# Reading the interface of a minibinder for YfkJ

The target is YfkJ, a bacterial low molecular weight protein-tyrosine-phosphatase: MTAPKSVLFVCLGNICRSPTGEGVLQNLVEQRGLEDQIQIDSAGTIGYHEGNPADRRMRNHASQRGYDLLSRSRKITADDLERFDLVIAMDRQNLADIMSIDSSAENVRLLSHFLDDNWPEDVPDPYYGGADGFETVLDMIEAACPAILDRLLGREFESPAETNQ

The starting design is a minibinder of 73 residues: SLKMLRAQLKRFKKYRDKTKKYLKKLIKEGADKDDIKWARGLYKMLKKEIKVIKKRIAKQKIKNAATGVPNNQ

Co-folded model of the target and the binder:
């Protein structure tokens, strides 16, 4: 029995984007019966929301698609960069803040690394009420999660664009 | 590096300003009290983080002067 693989989703506050990453991937892992092989968590680059649930609006949008966002906000630590097999930044600002903790970390990727070129490079921050922001977050994360799971399982990485359709 | 800290400061100032605008909008619109409280607290926290980043910049400038590292790095 191999040790579980682990992934950490990271955004600014750990109340919108990274809880959604955690919830969507957890759902896929459960659909595939992989709960014993994959550990999933989320964190923020700031600690203001420590202990708080996901944003009510984000939870509502996710729930309409069948996802329960059960995370409690926490701040990312240097230990996280050592413990997790994969750390996923939602945007380039998140990436820059993570690399400020440990500029030598090699396990950090943008979410868009797991998407084809037709998607934006950054997952937009929906907190400030941009149009369709919560739905865009869900769309991007849903599209990325199969490739993220394949990466964690040690399978060949495939983006949706590479699946000959 | 000082370049990375200055970029971080710029990002956090933008987040602070966006949050202040959002807070004003929520208050003007009579939004849910919990949403207003959340935004106000975030604004306060971002102001604290900016102070911390500014202190790190000042410390890094002193370190760079002692070691000859240019301030644009």
């Amino acid at each position: 029995m191999t040790a579980p693989k682990s992934v950490l989703f990271v955004c600014l506050g750990n109340i919108c984007r990274s809880p959604t990453g955690e919830g969507v991937l957890q759902n896929l892992v459960e659909q595939r019966g992989l709960e014993d092989q994959i550990q999933i968590d989320s964190a923020g680059t700031i600690g203001y929301h420590e202990g708080n649930p996901a944003d009510r609006r984000m939870r509502n949008h996710a729930s309409q698609r069948g996802y329960d966002l059960l995370s409690r906000s926490r701040k990312i630590t240097a230990d996280d960069l050592e413990r997790f097999d994969l750390v996923i930044a939602m945007d380039r600002q998140n990436l820059a803040d993570i690399m400020s903790i440990d500029s030598s970390a090699e396990n950090v990727r943008l979410l868009s690394h797991f998407l084809d070129d037709n998607w934006p490079e950054d997952v937009p921050d929906p907190y400030y009420g941009g149009a369709d922001g919560f739905e865009t977050v869900l769309d991007m994360i849903e599209a990325a999660c199969p490739a993220i799971l394949d990466r964690l399982l040690g399978r060949e990485f495939e983006s949706p664009a590479e699946t000959n359709q | 590096s000082l370049k990375m800290l200055r970029a971080q400061l710029k990002r956090f100032k933008k987040y602070r300003d966006k949050t202040k605008k959002y807070l004003k909008k929520l208050i003007k619109e009579g939004a849910d009290k919990d949403d207003i409280k959340w935004a106000r607290g975030l604004y306060k926290m971002l102001k604290k983080e900016i102070k911390v980043i500014k202190k790190r910049i000042a410390k890094q400038k002193i370190k760079n002067a002692a070691t000859g590292v240019p301030n644009n790095q």

The site combines target loops carrying Leu12, Ile46, Tyr48, Tyr127 and Tyr128 with helical stretches carrying the polar residues Arg56, Arg57, Gln93, Asp97 and Ser100. The binder lays two helices across this surface. All structures and binding effects described here are computed predictions, not measurements.

Each trial makes an edit to the current lead, meaning the best design so far, and is judged against it. Edited positions always belong to the binder.

## 1. Glu49Tyr

Does the Glu49Tyr variant gain or lose affinity for the target? It is predicted to lose affinity. Glu49, on the binder's second helix, has no steady partner on the target, and with tyrosine there the binder cannot be placed reliably. The contacts do not explain the loss.

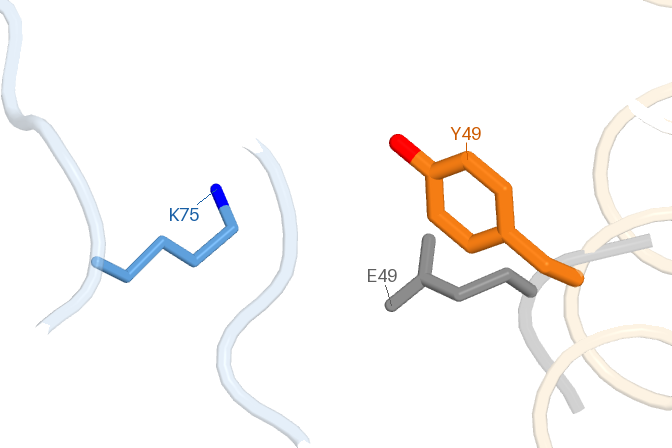
Glu49Tyr beside target Lys75, with the old side chain in gray, the new one in orange and the target in blue. Only one of the repeated predictions is pictured each time, with dashes for its possible hydrogen bonds; the text goes by what most predictions agree on, which may be fewer bonds.

## 2. Leu42Phe

Would passing over Leu42Phe mean missing a better binder? No, predicted binding declines. Leu42, on the second helix, rests against target Tyr48 and Tyr127. Phenylalanine keeps Tyr48, makes a backbone hydrogen bond to it and reaches target Ile46, but gives up Tyr127. The new contacts apparently do not make up for that one.

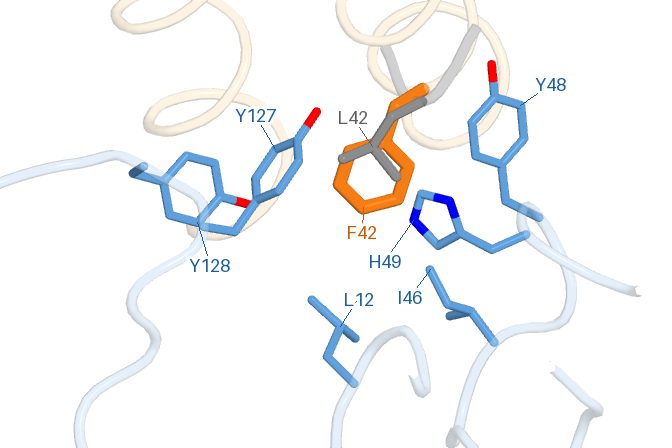
Leu42Phe with target Ile46, Tyr48 and Tyr127.

## 3. Phe12Tyr

Is Phe12Tyr an upgrade over the current lead? Yes, it is a predicted upgrade, and it is carried forward. Either ring at this first-helix position lies against target Ile46, so that contact does not explain the gain. The added hydroxyl may suit partly polar surroundings while the ring preserves the hydrophobic packing.

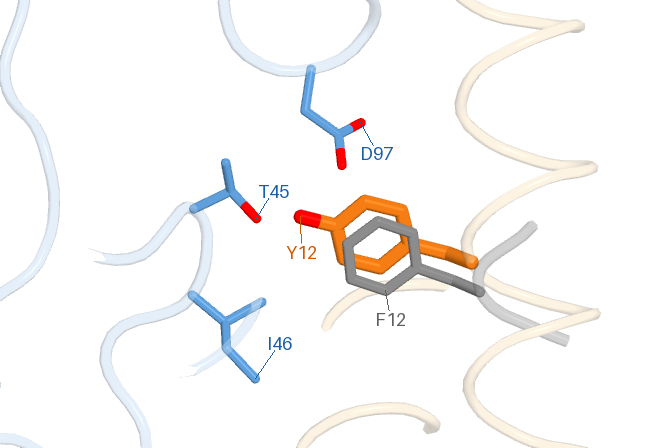
Phe12Tyr with target Thr45, Ile46 and Asp97.

## 4. Tyr22Val

Where does Tyr22Val land relative to the current lead? Far below it in predicted binding. Tyr22, on the first helix, nestles against target Tyr127 and Tyr128. Valine still touches both, but a small branched side chain probably covers them less well than a ring does. Binder Leu42 also loses its backbone hydrogen bond to target Tyr48.

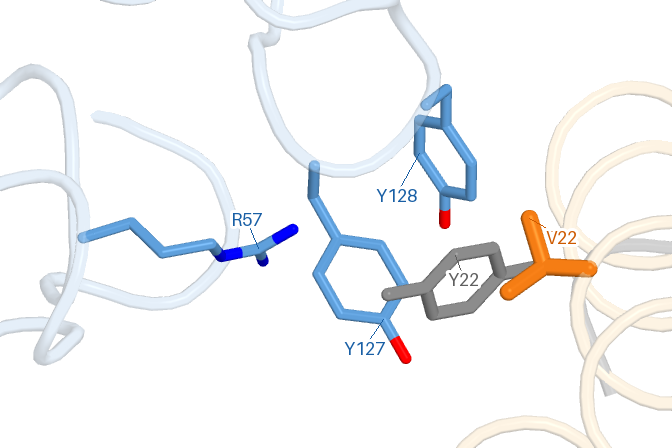
Tyr22Val with target Arg57, Tyr127 and Tyr128.

## 5. Arg11Lys

Does Arg11Lys change how well the binder holds the target? Yes, the modelled hold is reduced. From the first helix, arginine lies along target Gln93, Ala96 and Asp97, forming a salt bridge with Asp97 and a hydrogen bond to Ser100. Lysine retains only Gln93, which suggests that positive charge cannot replace arginine's reach and broad hydrogen-bonding tip.

Nearby, binder Gln8 and Tyr12 pick up hydrogen bonds to target Asp97, but Tyr12 leaves target Ile46, and binder Tyr15 leaves target Leu12 and Asp97.

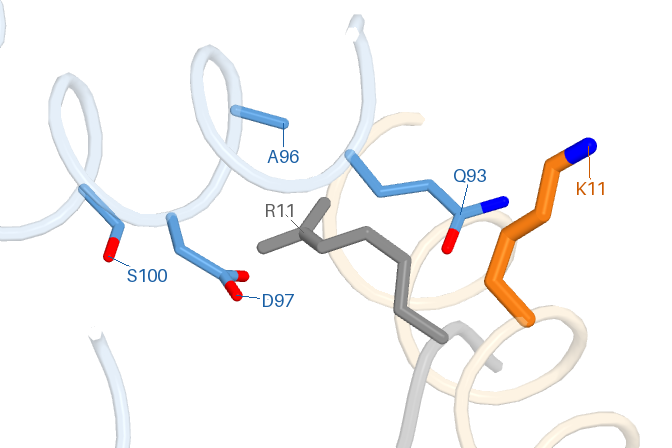
Arg11Lys with target Gln93, Ala96, Asp97 and Ser100.

## 6. Leu42Val

Does affinity rise or fall with Leu42Val? It is computed to fall. The shorter valine still meets target Tyr48 but loses both the backbone hydrogen bond to it and the contact with Tyr127, perhaps for lack of reach. Binder Met45 also slips off target Ile46, and a new salt bridge from binder Glu49 to target Lys75 does not compensate.

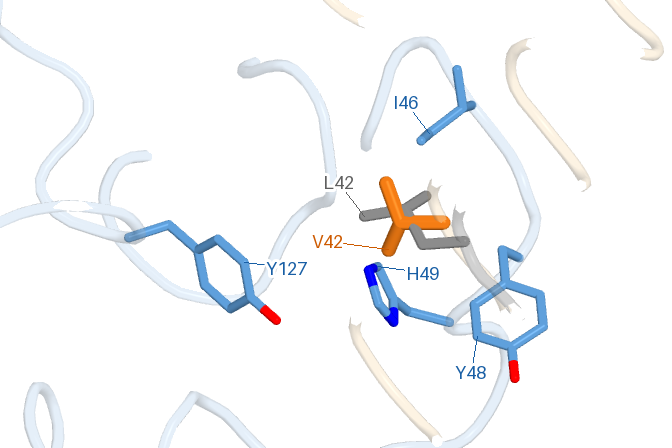
Leu42Val with target Ile46, Tyr48 and Tyr127.

## 7. Tyr22Trp

Would skipping Tyr22Trp mean overlooking a better binder? No, predicted binding drops sharply. Tyrosine sits against target Tyr127 and Tyr128, whereas the tryptophan variant has no dependable placement. Being aromatic is evidently not enough, and the larger double ring may fit this spot poorly.

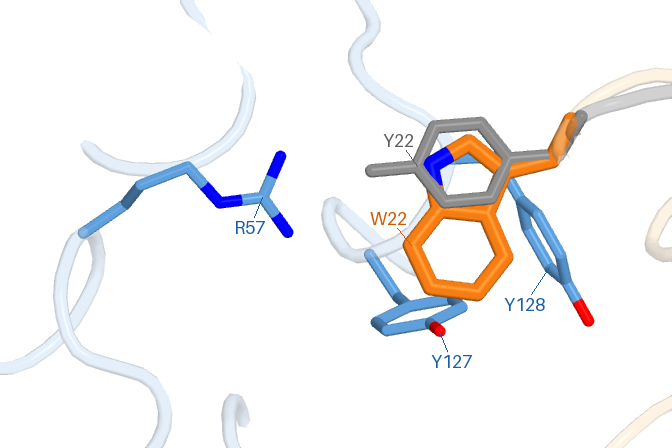
Tyr22Trp, laid onto the earlier design's pose, with target Arg57, Tyr127 and Tyr128.

## 8. Lys18Val

Does Lys18Val improve on the current lead? No, it is a sideways move in predicted binding, so lysine stays. Both side chains lean on target Tyr128 from the first helix, suggesting that this contact relies on carbon atoms more than charge. Binder Trp38 gains contacts with target Ile15 and Tyr127, to no clear benefit.

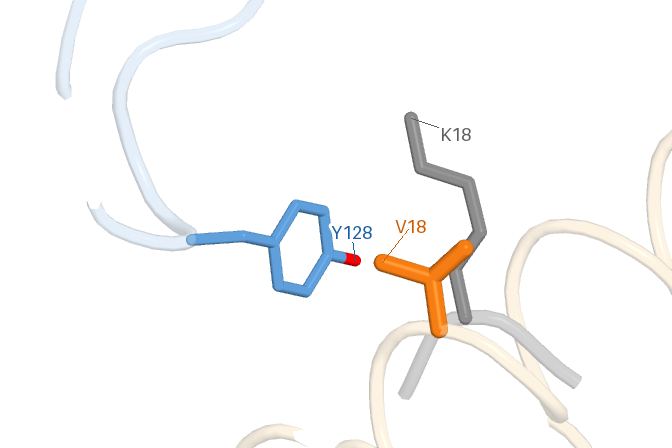
Lys18Val with target Tyr128.

## 9. Tyr22Met

How does Tyr22Met compare with the current lead? It is predicted to bind far worse. Methionine replaces the ring that meets target Tyr127 and Tyr128, and no trustworthy arrangement of the complex emerges. A flexible hydrophobic chain seems a poor substitute for tyrosine's flat, rigid face.

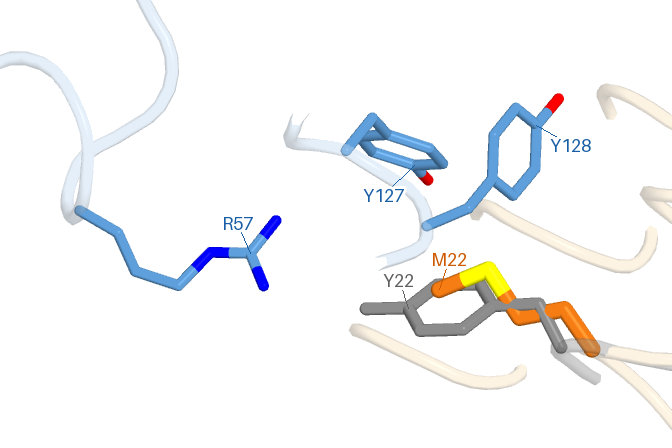
Tyr22Met with target Arg57, Tyr127 and Tyr128.

## 10. Met4Tyr

Does Met4Tyr loosen or tighten the binder's hold? The predicted hold loosens. Met4, early in the first helix, only grazes target Met99, Ser100 and Ser103. Tyrosine presses against target Asp97 and Ser100 and hydrogen bonds to both, while binder Arg11 gains a bond to target Gln93.

However, binder Tyr15 loses its bond to Asp97, Arg11 leaves target Ala96, and binder Trp38 no longer packs against target Tyr48. The local gain may come at the expense of the wider fit.

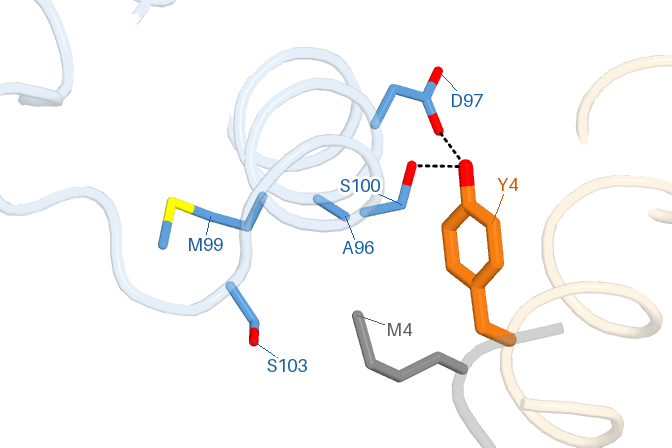
Met4Tyr with target Asp97, Met99, Ser100 and Ser103.

## 11. Leu42Gln

Is affinity gained or lost with Leu42Gln? The prediction is a loss. Glutamine touches target Ile46 and Tyr48 but lacks leucine's contact with Tyr127 and its backbone hydrogen bond to Tyr48. A polar amide probably suits these rings less well, and as with phenylalanine and valine, the decline accompanies the loss of Tyr127.

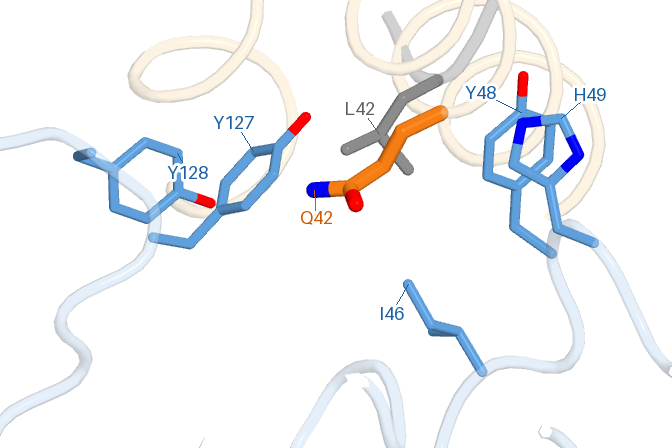
Leu42Gln with target Ile46, Tyr48 and Tyr127.

## 12. Tyr22Ile

Would leaving out Tyr22Ile cost us a better binder? No, computed binding is much weaker. With isoleucine replacing the ring against target Tyr127 and Tyr128, the binder's position becomes uncertain. Alongside valine, tryptophan and methionine, this suggests a need for tyrosine's shape, and possibly its hydroxyl, beyond simple hydrophobicity.

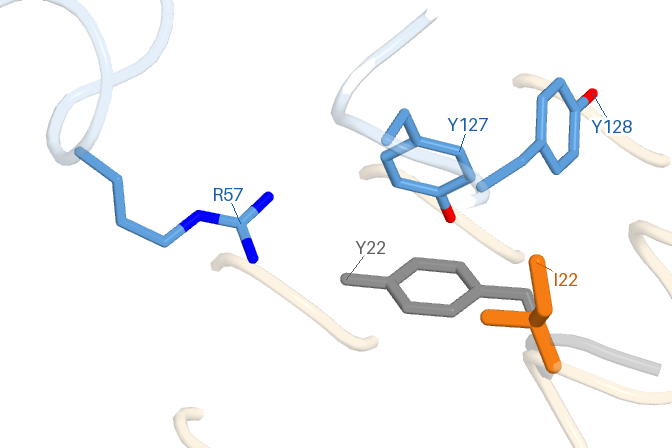
Tyr22Ile with target Arg57, Tyr127 and Tyr128.

## 13. Thr19Arg

Is Thr19Arg a step up from the current lead? No, it is a predicted step down. Thr19, on the first helix, hydrogen bonds to target Tyr128. With arginine the binder sits differently, and the new side chain bonds to the backbone of target Phe114 and Ala143. A long, charged residue may not fit where the compact threonine does.

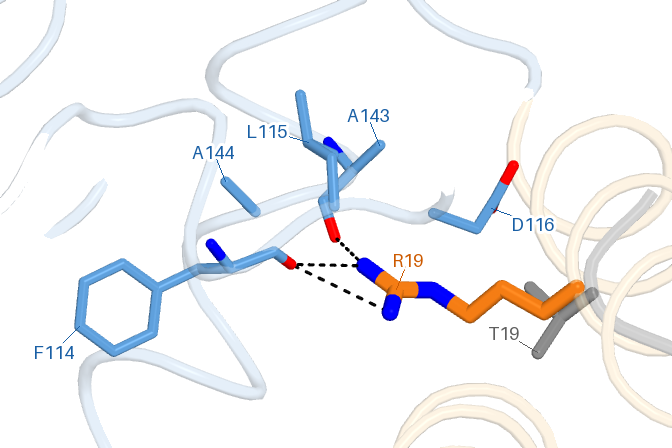
Thr19Arg, with the old binder laid onto the new pose, near target Phe114, Asp116 and Ala143.

## 14. Leu42Lys

Where does Leu42Lys stand against the current lead? Its predicted binding is far weaker. Leucine spans target Tyr48 and Tyr127, while the lysine variant yields no convincing complex. Burying a charge against those rings is plausibly more costly than the neutral replacements tried here.

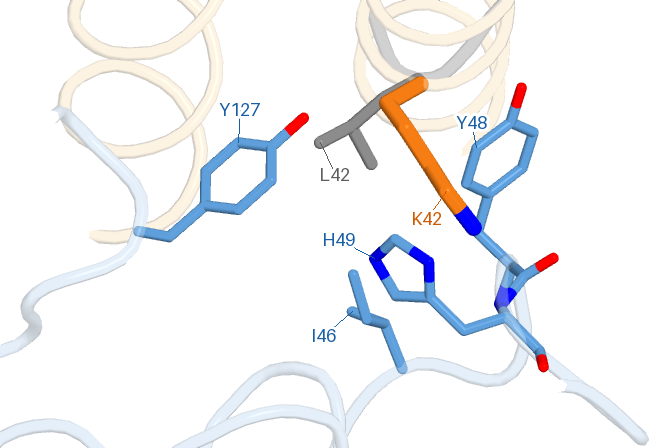
Leu42Lys, laid onto the earlier design's pose, with target Ile46, Tyr48 and Tyr127.

## 15. Lys18Trp

What does Lys18Trp do to the binder's grip? The modelled grip weakens greatly. Lysine lies against target Tyr128, but with tryptophan the binder cannot be positioned with confidence. Since valine is tolerated, excess bulk is a likelier cause than the missing charge.

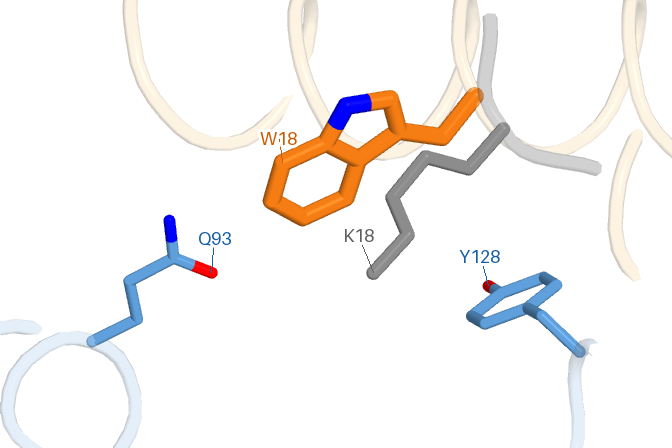
Lys18Trp with target Gln93 and Tyr128.

## 16. Trp38Thr

Does the Trp38Thr variant gain or lose affinity? It gains predicted affinity and becomes the current lead. On the second helix, tryptophan contacts target Tyr48, His49 and Asn52, with a hydrogen bond to His49 and a backbone hydrogen bond to Tyr48. Threonine keeps only the backbone bond, so the contacts alone do not explain the gain. A smaller side chain may let the helix settle more comfortably against this loop.

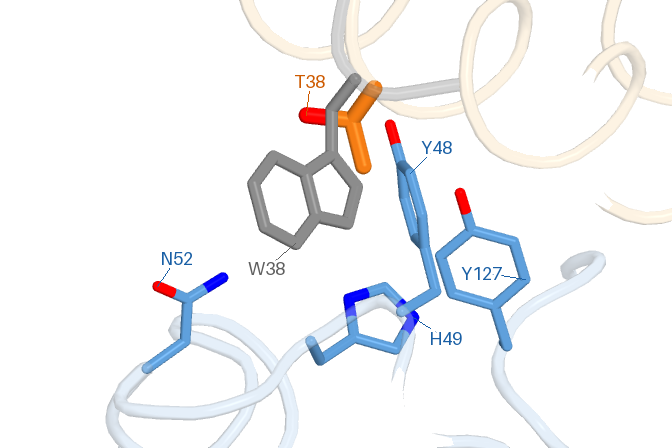
Trp38Thr with target Tyr48, His49, Asn52 and Tyr127.

## 17. Met45Tyr

Would passing over Met45Tyr mean missing a better binder? Yes, it is predicted to bind better, and the edit is kept. Methionine, on the second helix, rests against target Ile46 and Tyr48. Tyrosine preserves both contacts and adds a hydrogen bond to the backbone of target Gly47. It probably helps by offering a ring to the loop's side chains and a hydroxyl to its backbone.

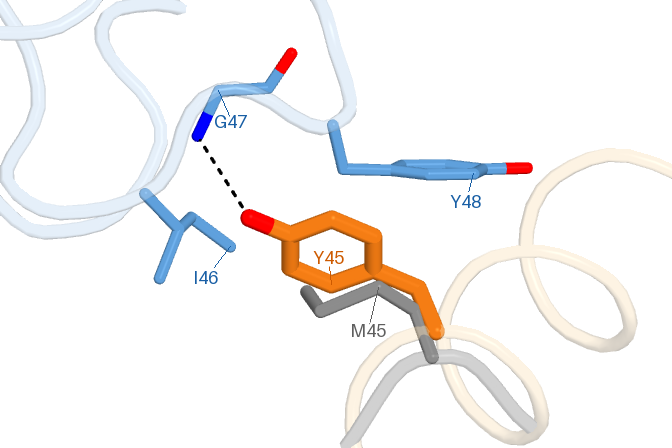
Met45Tyr with target Ile46, Gly47 and Tyr48.

## What YfkJ wants from a binder

The best design carries Phe12Tyr, Trp38Thr and Met45Tyr. It is predicted to bind far better than the start, and its interface is modelled with confidence.

Its sequence is: SLKMLRAQLKRYKKYRDKTKKYLKKLIKEGADKDDIKTARGLYKYLKKEIKVIKKRIAKQKIKNAATGVPNNQ

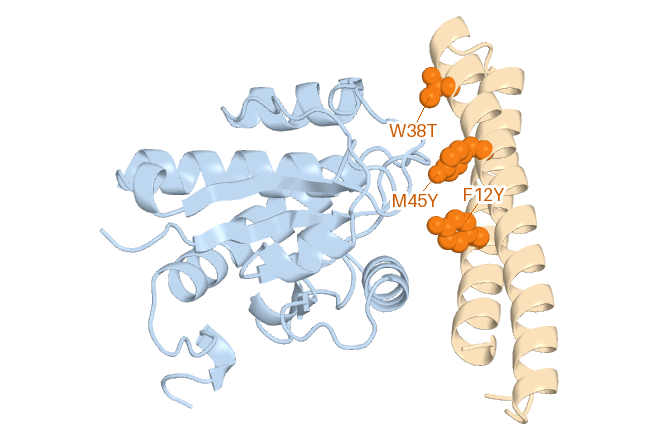
The whole final complex, with the target in pale blue, the binder in pale orange and the side chains that differ from the start as orange spheres.

Around target Tyr127 and Tyr128, the predictions favor a precise fit. Binder position 22 strongly prefers tyrosine, which meets both rings and, in the final design, hydrogen bonds to target Arg57. Binder Thr19 supplies a compact hydrogen-bonding partner for Tyr128, and position 18 accepts lysine or valine.

Along the target loop from Ile46 to Tyr48, they favor leucine at binder position 42, bridging Tyr48 and Tyr127. They also favor tyrosine at 45 for packing plus a hydrogen bond, and the small threonine over tryptophan at 38. Binder Asp35 forms a salt bridge with target Arg56, though no trial tests it.

Near target Asp97, they favor arginine at binder position 11, with Tyr12 alongside against target Ile46. Binder Tyr15, also untested, touches target Leu12 and Gln93 and hydrogen bonds to Asp97.

The predictions argue against replacing binder Tyr22, changing the size or polarity of Leu42, or treating lysine as equivalent to Arg11. They likewise disfavor tryptophan at 18, arginine at 19 and tyrosine at 4 or 49. More contacts at a single position do not guarantee better predicted binding, so weigh each edit by what happens across the whole interface.